Target, a hypoxanthine phosphoribosyltransferase from unclassified Acidobacteriota (possibly one domain of it): MKLSRDVLRSESQIAERVRQLGKEITDAYAQQEISVLGVLKGAFIFLADLTRQIRLPMELGFVESVASRRSDSLTEIIFATALRFSSSFRIEGTHLLLVEDILDTGVTLAYLCEQIQLYQPRSLRVCSLLDKPHRRKVDFSPDFVGFQVPDRHVVGYGLDYQGKYRNLPFLTYVE

Starting design, a minibinder of 74 residues: SELERIARAYMREHPDSYIGGMLSERVEKKFGEGFHPTEEETQTFIRVLEFLRRKAKDPNDRAFAQALLDVLLQ

Co-folded model of the target and the binder:
Amino acid sequence: MKLSRDVLRSESQIAERVRQLGKEITDAYAQQEISVLGVLKGAFIFLADLTRQIRLPMELGFVESVASRRSDSLTEIIFATALRFSSSFRIEGTHLLLVEDILDTGVTLAYLCEQIQLYQPRSLRVCSLLDKPHRRKVDFSPDFVGFQVPDRHVVGYGLDYQGKYRNLPFLTYVE
Amino acid sequence: SELERIARAYMREHPDSYIGGMLSERVEKKFGEGFHPTEEETQTFIRVLEFLRRKAKDPNDRAFAQALLDVLLQ
């Protein structure tokens, strides 16, 4: 497996788009306090850069699939285990933004949104760095999108292939 | 296991199924080790299957989710 020689998005293109997203999010929340929930691990770099571009009072929380490291084939989608570990992160009555690295089938994130709604946030929106809207298996649309990408396996800027390439400062494909 | 048997049978008839593909990749990767999920993992899988039974766009995926739930909730 080799990396594509064609860069999908350069480091500077990513930085500029993240600044634009931060402004879009800041404007959309109209000076309200925002609660940001990042879906780890893939989003960790995007989340770090994006939150520094949001000019609002902010709370931060994380969701991570801890059980997937135990190699159970039936638990590809892990709900909210990390939410329980983040006991200080409040959902009820908050303006909540979910942040994801890539949205393709929509199953994981739509399920997570449904579970979060049970806790009655005041609002819930979704930001994804990358979107493959043609891959959807459920009806689901993000509120903010960094880039739409083709049906290729993308790596870099936190996104991996078999645990590799997360640290690339740009986005490219695996061939 | 019975889940593995059902997954393999379903994939023979529905090779493009999202749920079938997801299960088939995990079963193939773990073949020989057996499938022994924890109680927490099983409950998570049940909740996701219940979600897919209601929300999956493909009616074959909805029916497959129901078939797996019928096994898991007996």
């Amino acid at each position: 497996m080799k990396l594509s020689r064609d860069v999908l998005r350069s480091e500077s293109q990513i930085a500029e788009r993240v600044r634009q997203l931060g402004k879009e999010i800041t404007d959309a929340y109209a000076q309200q306090e925002i609660s940001v929930l990042g879906v780890l691990k893939g989003a960790f770099i995007f989340l770090a850069d994006l939150t520094r571009q949001i000019r609002l009072p902010m709370e931060l929380g994380f969701v991570e699939s801890v059980a997937s490291r135990r190699s159970d084939s039936l638990t590809e989608i892990i709900f909210a285990t990390a939410l329980r570990f983040s006991s200080s992160f409040r959902i009820e009555g908050t303006h909540l933004l979910l942040v994801e690295d890539i949205l393709d089938t929509g199953v994981t994130l739509a399920y997570l949104c449904e579970q979060i709604q049970l806790y009655q946030p005041r609002s819930l929106r979704v930001c994804s760095l990358l979107d493959k809207p043609h891959r959807r298996k459920v009806d689901f649309s993000p509120d903010f999108v960094g880039f739409q990408v083709p049906d290729r396996h993308v790596v870099g800027y936190g996104l991996d292939y078999q645990g590799k390439y997360r640290n690339l400062p740009f986005l490219t494909y695996v061939e | 296991s019975e889940l593995e048997r059902i997954a393999r049978a379903y994939m023979r008839e529905h090779p493009d199924s999202y749920i079938g593909g997801m299960l088939s990749e995990r079963v193939e990767k773990k073949f020989g080790e057996g499938f022994h999920p924890t109680e927490e993992e099983t409950q998570t899988f049940i909740r996701v299957l219940e979600f897919l039974r209601r929300k999956a766009k493909d009616p074959n995926d909805r029916a497959f989710a129901q078939a797996l739930l019928d096994v898991l909730l007996q």

The site spans three parts of the target: the stretch around Ser71 and Leu74, a helix carrying Val107, Ala110, Tyr111 and Glu114, and a loop containing Lys137 and Val138. The binder meets it mainly with its second and third helices and the loop after the third. All structures and outcomes here are computed by a model, and none is measured in an assay. Each candidate makes one or more changes to the incumbent, the best binder so far.

The first candidate changes lysine 30 to isoleucine. Should the binder carry this change, its predicted affinity will rise sharply. Neither side chain at this second-helix position keeps hold of the target, so the effect is probably indirect. The binder shifts, bringing its Met22, Lys29 and Val48 against the target's Phe79, Ser71 and Ile78, respectively. This candidate becomes the incumbent.

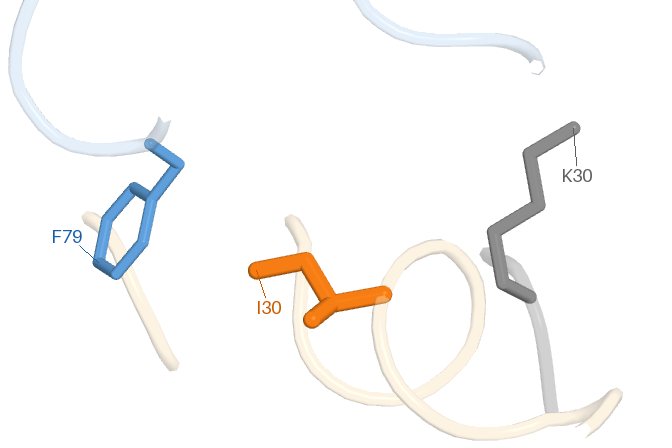
Binder lysine 30 to isoleucine, with the old binder laid onto the new pose, the old side chain in gray, the new in orange and the target's Phe79 in blue. Dashes in these pictures mark polar contacts in a single prediction; the description keeps to bonds found in a majority of the models.

Changing threonine 44 to glutamine seems to do little for predicted binding. Both polar side chains only graze the target's Tyr111 from the third helix, so the extra length finds no evident use. The incumbent stays.

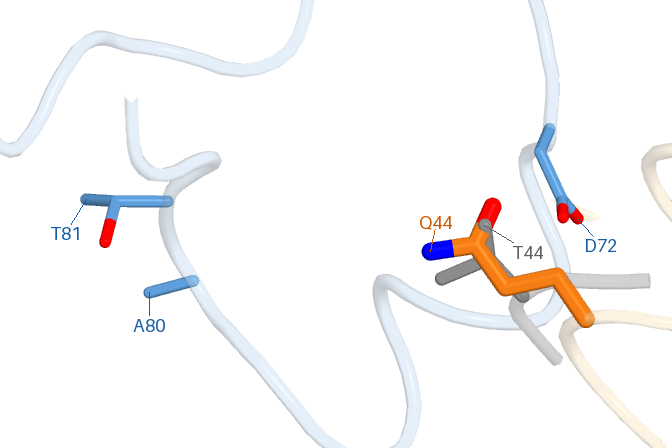
Binder threonine 44 to glutamine, with the target's Asp72, Ala80 and Thr81.

With threonine 38 changed to tryptophan, modelled affinity stays about where it was. This loop position only brushes the target's Arg70, even with a large ring. The pose shifts: the binder's Ile19 and Met22 replace its Tyr18 against the target's Val107, and Ile19 also reaches the target's Lys137. The exchange appears to be even, and the change is not kept.

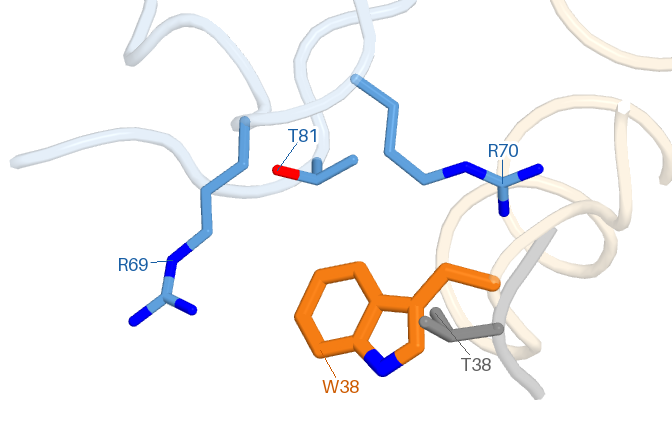
Binder threonine 38 to tryptophan, with the target's Arg69, Arg70 and Thr81.

If lysine 55 to asparagine is tested, it should come out roughly level with the incumbent. The lysine, late in the third helix, lightly touches the target's Glu114, Lys137, Val138 and Asp139, and asparagine does the same except at Asp139. The positive charge apparently adds little despite the nearby acids. Lysine stays.

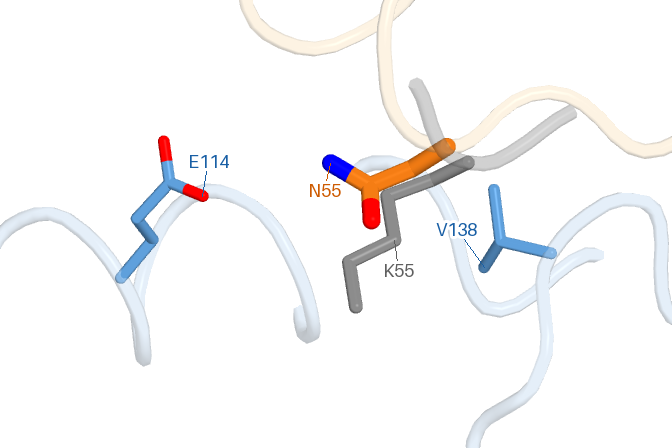
Binder lysine 55 to asparagine, with the target's Glu114 and Val138.

Another candidate combines lysine 29 to leucine, isoleucine 30 to lysine and threonine 44 to arginine. Should the binder carry all three, its computed affinity will fall. Position 29 loses the target's Ser71, Lys30 skims the target's Asp72, and Arg44 lies against the target's Phe79. In the shifted pose, the binder's Leu52 gains the target's Val107, while its Met22 and Lys57 lose the target's Phe79 and Arg136. No single change can be blamed, and the set is dropped.

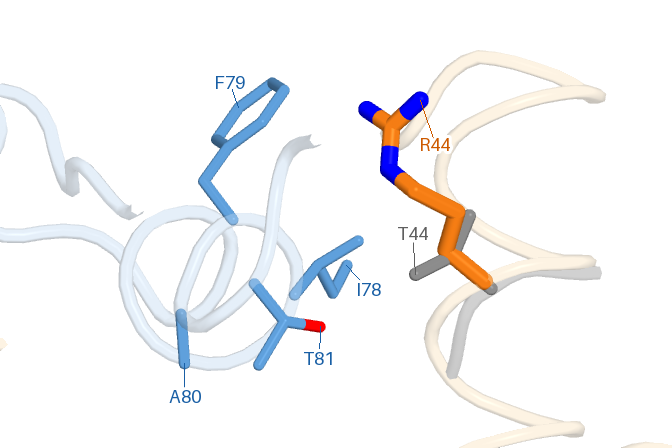
Binder threonine 44 to arginine, with the target's Ile78, Phe79, Ala80 and Thr81.

Changing glutamate 41 to isoleucine seems to leave predicted binding much the same. It removes a salt bridge from the third helix to the target's Arg70 and supplies no lasting contact in return. The binder moves, with Ile19 and Met22 again taking over from Tyr18 at the target's Val107, and it loses the target's Phe79 and Ser71. The bridge may be worth little, or the repacking may offset its loss. The incumbent stands.

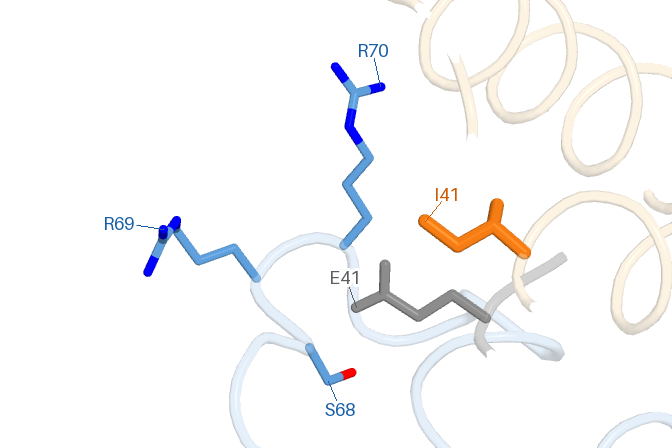
Binder glutamate 41 to isoleucine, with the target's Ser68, Arg69 and Arg70.

With lysine 57 changed to glutamate, predicted affinity falls. The lysine, in the loop after the third helix, lies along the target's Arg136 through Asp139 and makes a backbone-to-backbone hydrogen bond with Lys137. Glutamate keeps that bond but rests on Lys137 alone. Elsewhere the binder gains the target's Leu74 through Ile30 and loses the target's Phe79 and Ser71. A negative charge may be unwelcome near the target's Asp139, and the change is discarded.

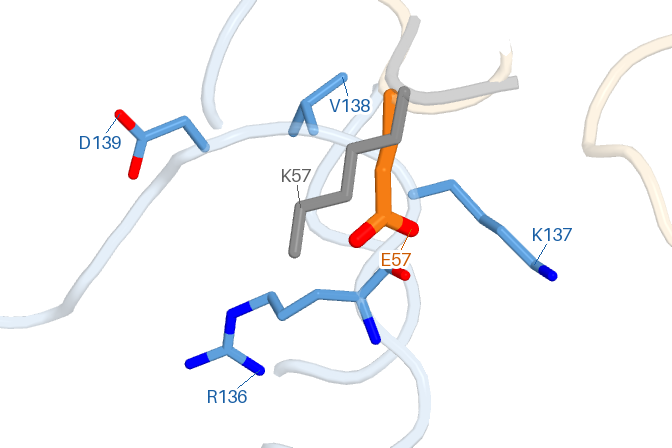
Binder lysine 57 to glutamate, with the target's Arg136 through Asp139.

If lysine 57 to asparagine is tested, it should finish about even with the incumbent. Asparagine keeps the backbone bond and sits against the target's Lys137 and Val138. The binder's Met22 picks up the target's Ile77, and its Lys29 leaves the target's Ser71. Since a neutral side chain serves, position 57 probably does not need a positive charge. The incumbent is unchanged.

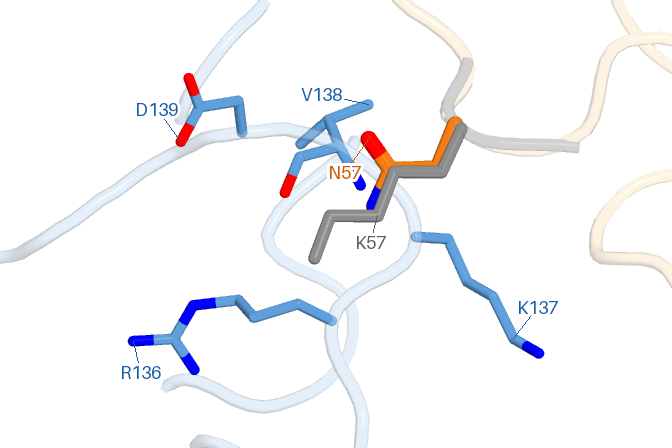
Binder lysine 57 to asparagine, with the target's Arg136 through Asp139.

Should the binder carry arginine 26 to tyrosine, its modelled affinity will hold roughly steady. This second-helix position trades a faint contact with the target's Glu76 for an equally faint one with Thr75, so neither charge nor ring seems to matter much in this pose. The binder's Ile19 and Met22 once more replace its Tyr18 at the target's Val107. Arginine is retained.

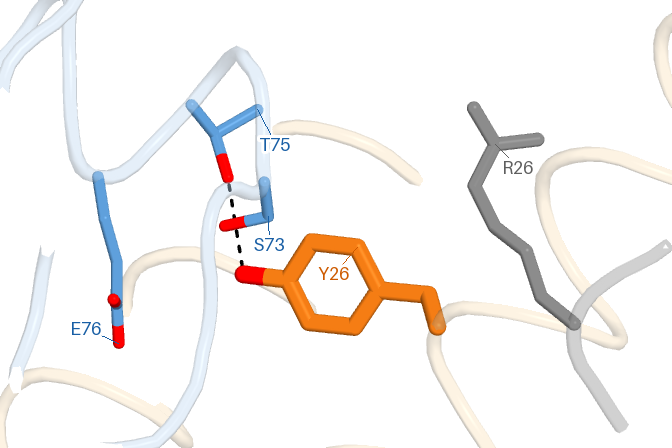
Binder arginine 26 to tyrosine, with the old binder laid onto the new pose and the target's Ser73, Thr75 and Glu76.

Changing alanine 56 to glutamate seems to hurt predicted binding badly. The small loop residue just reaches the target's Lys137 and Val138, whereas glutamate presses on Lys137 without forming a salt bridge. The binder shifts toward the target's Thr75, Phe79 and Thr81, while its Tyr18 and Lys57 lose the target's Val107 and Arg136. Added bulk, negative charge or both may disturb the meeting of the two loops. Alanine stays.

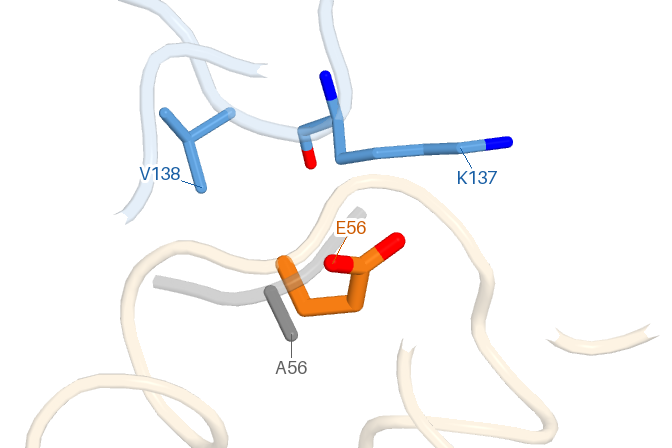
Binder alanine 56 to glutamate, with the target's Lys137 and Val138.

With isoleucine 30 to lysine, threonine 44 to glutamine and alanine 65 to valine together, computed affinity rises. Position 30 and position 65, in the fourth helix, have no stable target contact before or after, and position 44 still only grazes the target's Tyr111. The pose moves, however. The binder's Lys55 gains a backbone hydrogen bond with the target's Asp139, and its Ile19 and Met22 settle on the target's Lys137 and Val107, while packing on the target's Phe79, Ser71 and Arg136 is lost. The credit cannot be assigned to one change, though isoleucine 30 is evidently dispensable in this combination. All three carry forward in the new incumbent.

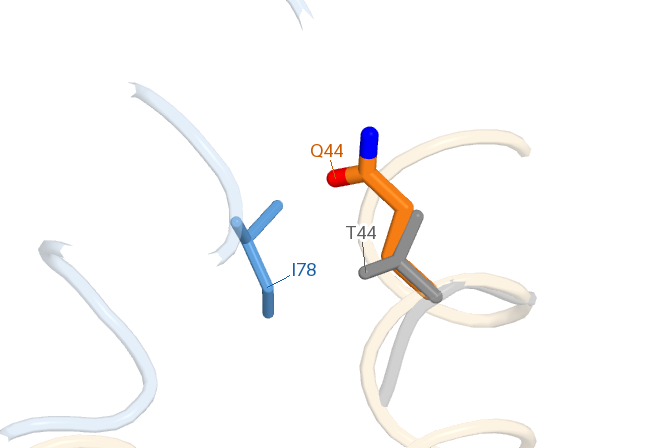
Binder threonine 44 to glutamine, with the old binder laid onto the new pose and the target's Ile78.

If lysine 57 to glutamate is tested on this background, it should come out behind the incumbent. Both residues make the backbone bond to the target's Lys137 and rest on Lys137 and Val138, so the contacts do not explain the loss. An unfavorable charge remains a plausible cause, and the change is not adopted.

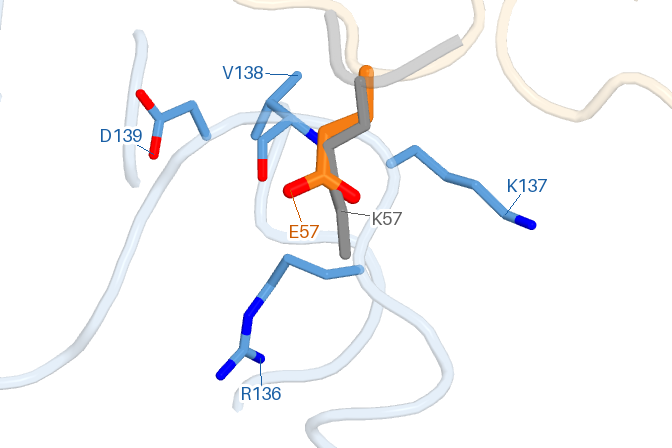
Binder lysine 57 to glutamate on the new background, with the target's Arg136 through Asp139.

Should the binder carry methionine 22 to isoleucine, glutamine 44 to isoleucine and lysine 55 to leucine, its predicted affinity will drop. Met22, in the second helix, spans the target's Leu74 and Val107, but the shorter, branched isoleucine meets Thr75 instead. Ile44 gains the target's Phe79 and Thr81, and Leu55 preserves the lysine's packing on the target's Val138 and backbone bond to Asp139. The lost hydrophobic packing at position 22 is a suspect, but the changes are not separated. None is kept.

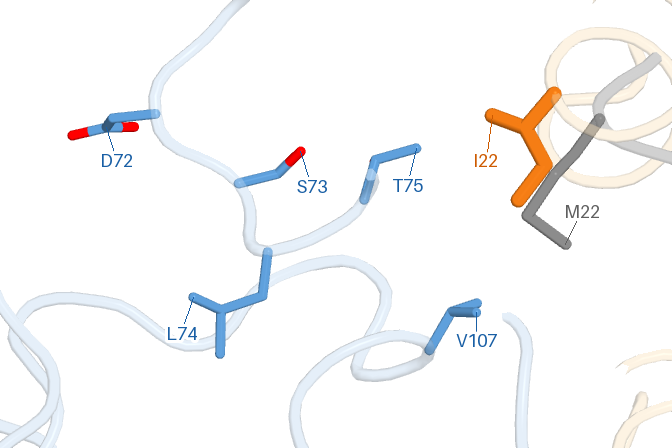
Binder methionine 22 to isoleucine, with the target's Asp72 through Thr75 and Val107.

Changing methionine 22 to serine seems to do severe harm to modelled binding. Serine still touches the target's Leu74 but no longer reaches Val107, and renewed contact between the binder's Lys57 and the target's Arg136 does not compensate. This suggests that the position needs a long, nonpolar side chain to cover the hydrophobic surface. Methionine remains.

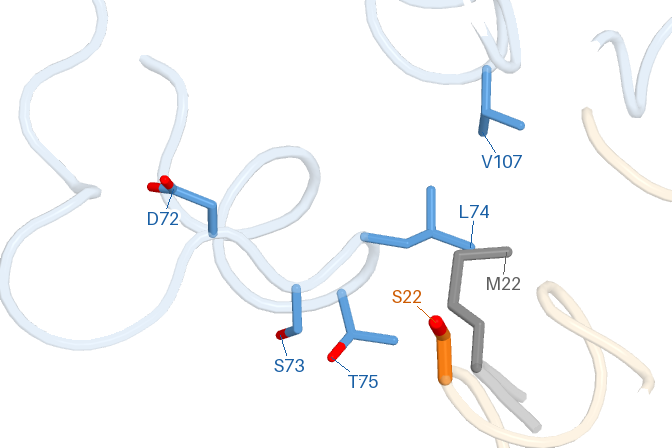
Binder methionine 22 to serine, with the target's Asp72 through Thr75 and Val107.

With lysine 57 changed to leucine, predicted affinity rises. Leucine keeps the backbone bond to the target's Lys137 and extends the packing from Lys137 and Val138 to Arg136 and Asp139. Considered alongside glutamate and asparagine, this suggests that a nonpolar side chain suits the target's valine and the aliphatic parts of its charged neighbors. The candidate becomes the incumbent.

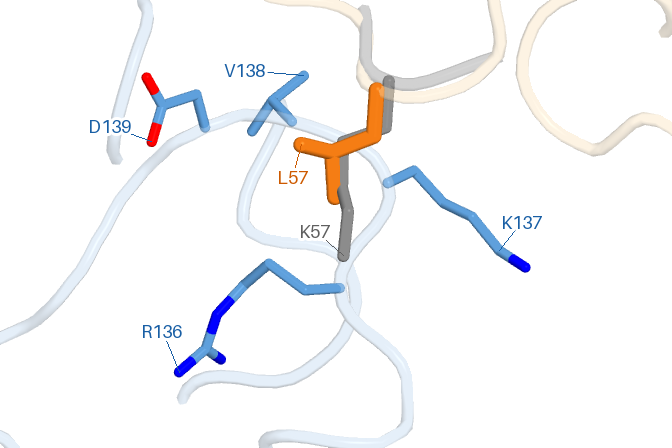
Binder lysine 57 to leucine, with the target's Arg136 through Asp139.

If lysine 29 to asparagine, phenylalanine 45 to tyrosine and phenylalanine 51 to isoleucine are tested together, they should trail the incumbent. Position 29 gives up slight contacts with the target's Ser71 and Asp72. In the third helix, Tyr45 loses the phenylalanine's hold on the target's Leu74, and Ile51 keeps the target's Tyr111 and Glu114 but misses Ala110. Thinner hydrophobic packing may be responsible, though no change is isolated. The incumbent holds.

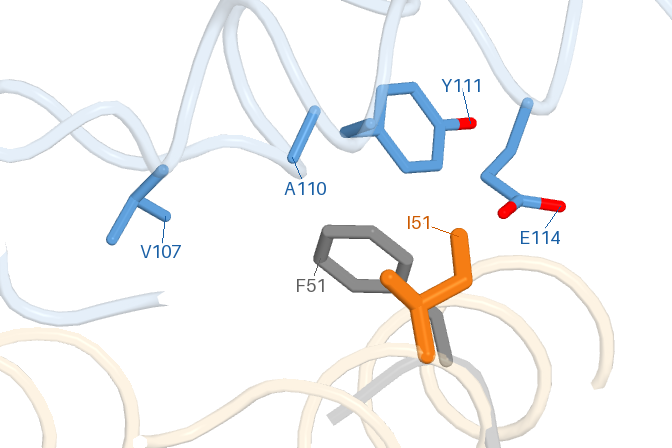
Binder phenylalanine 51 to isoleucine, with the target's Val107, Ala110, Tyr111 and Glu114.

Should the binder carry isoleucine 19 to tryptophan, its computed affinity will fall steeply. Isoleucine rests on the target's Lys137 from the second helix. Tryptophan keeps that contact, hydrogen bonds to the Lys137 backbone and reaches the target's Val107. However, the binder's Tyr18 loses the target's Thr105 and Val107, and its Met22 also loses Val107. The large ring probably crowds out its neighbors, and the change is dropped.

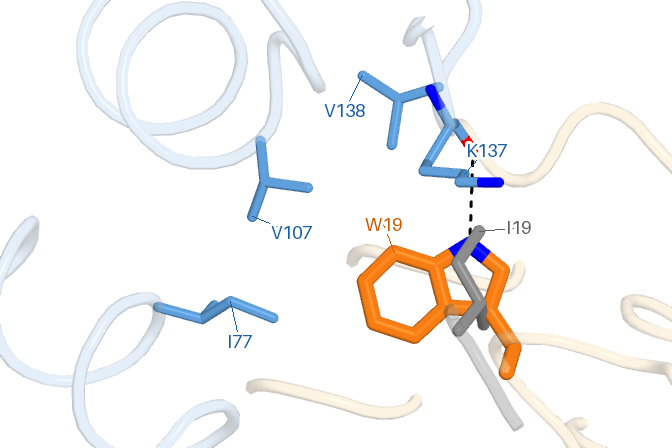
Binder isoleucine 19 to tryptophan, with the target's Ile77, Val107, Lys137 and Val138.

The best design overall is the incumbent carrying leucine 57: SELERIARAYMREHPDSYIGGMLSERVEKKFGEGFHPTEEETQQFIRVLEFLRRKALDPNDRAFVQALLDVLLQ

It differs from the start by threonine 44 to glutamine, alanine 65 to valine and lysine 57 to leucine, with position 30 back at lysine. It is predicted to bind far better than the starting design, and its interface is modelled with confidence.

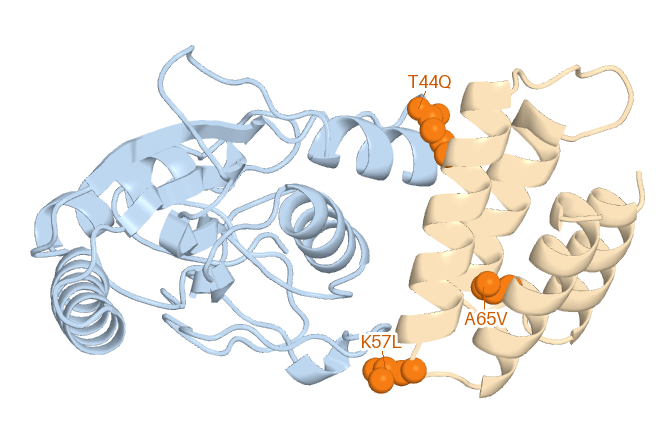
The final complex, with the target in pale blue, the binder in pale orange and side chains that differ from the start as orange spheres.

For this target, the predictions favor a largely hydrophobic face that covers Val107 without crowding it. On the binder, that means a long nonpolar residue at 22, Tyr18 against the target's Thr105, Val107 and Lys137, and a moderately sized Ile19 beside it. The binder's Phe45, Val48 and Phe51 cover the target's Leu74, Ala110 and Tyr111, although none is tested alone. At the target's loop from Arg136 to Asp139, the predictions favor small Ala56 and nonpolar Leu57, with backbone hydrogen bonds from binder positions 55 and 57.

The binder's Arg54 and Arg26 form salt bridges with the target's Glu114 and Asp72 in the final model, but Arg54 is untested and Arg26 is replaceable in an earlier pose. Single changes at binder positions 38, 41, 44 and 55 make little predicted difference, while changes away from the contacts can accompany a better pose. The predictions argue against glutamate at 56 or 57, serine at 22 and tryptophan at 19.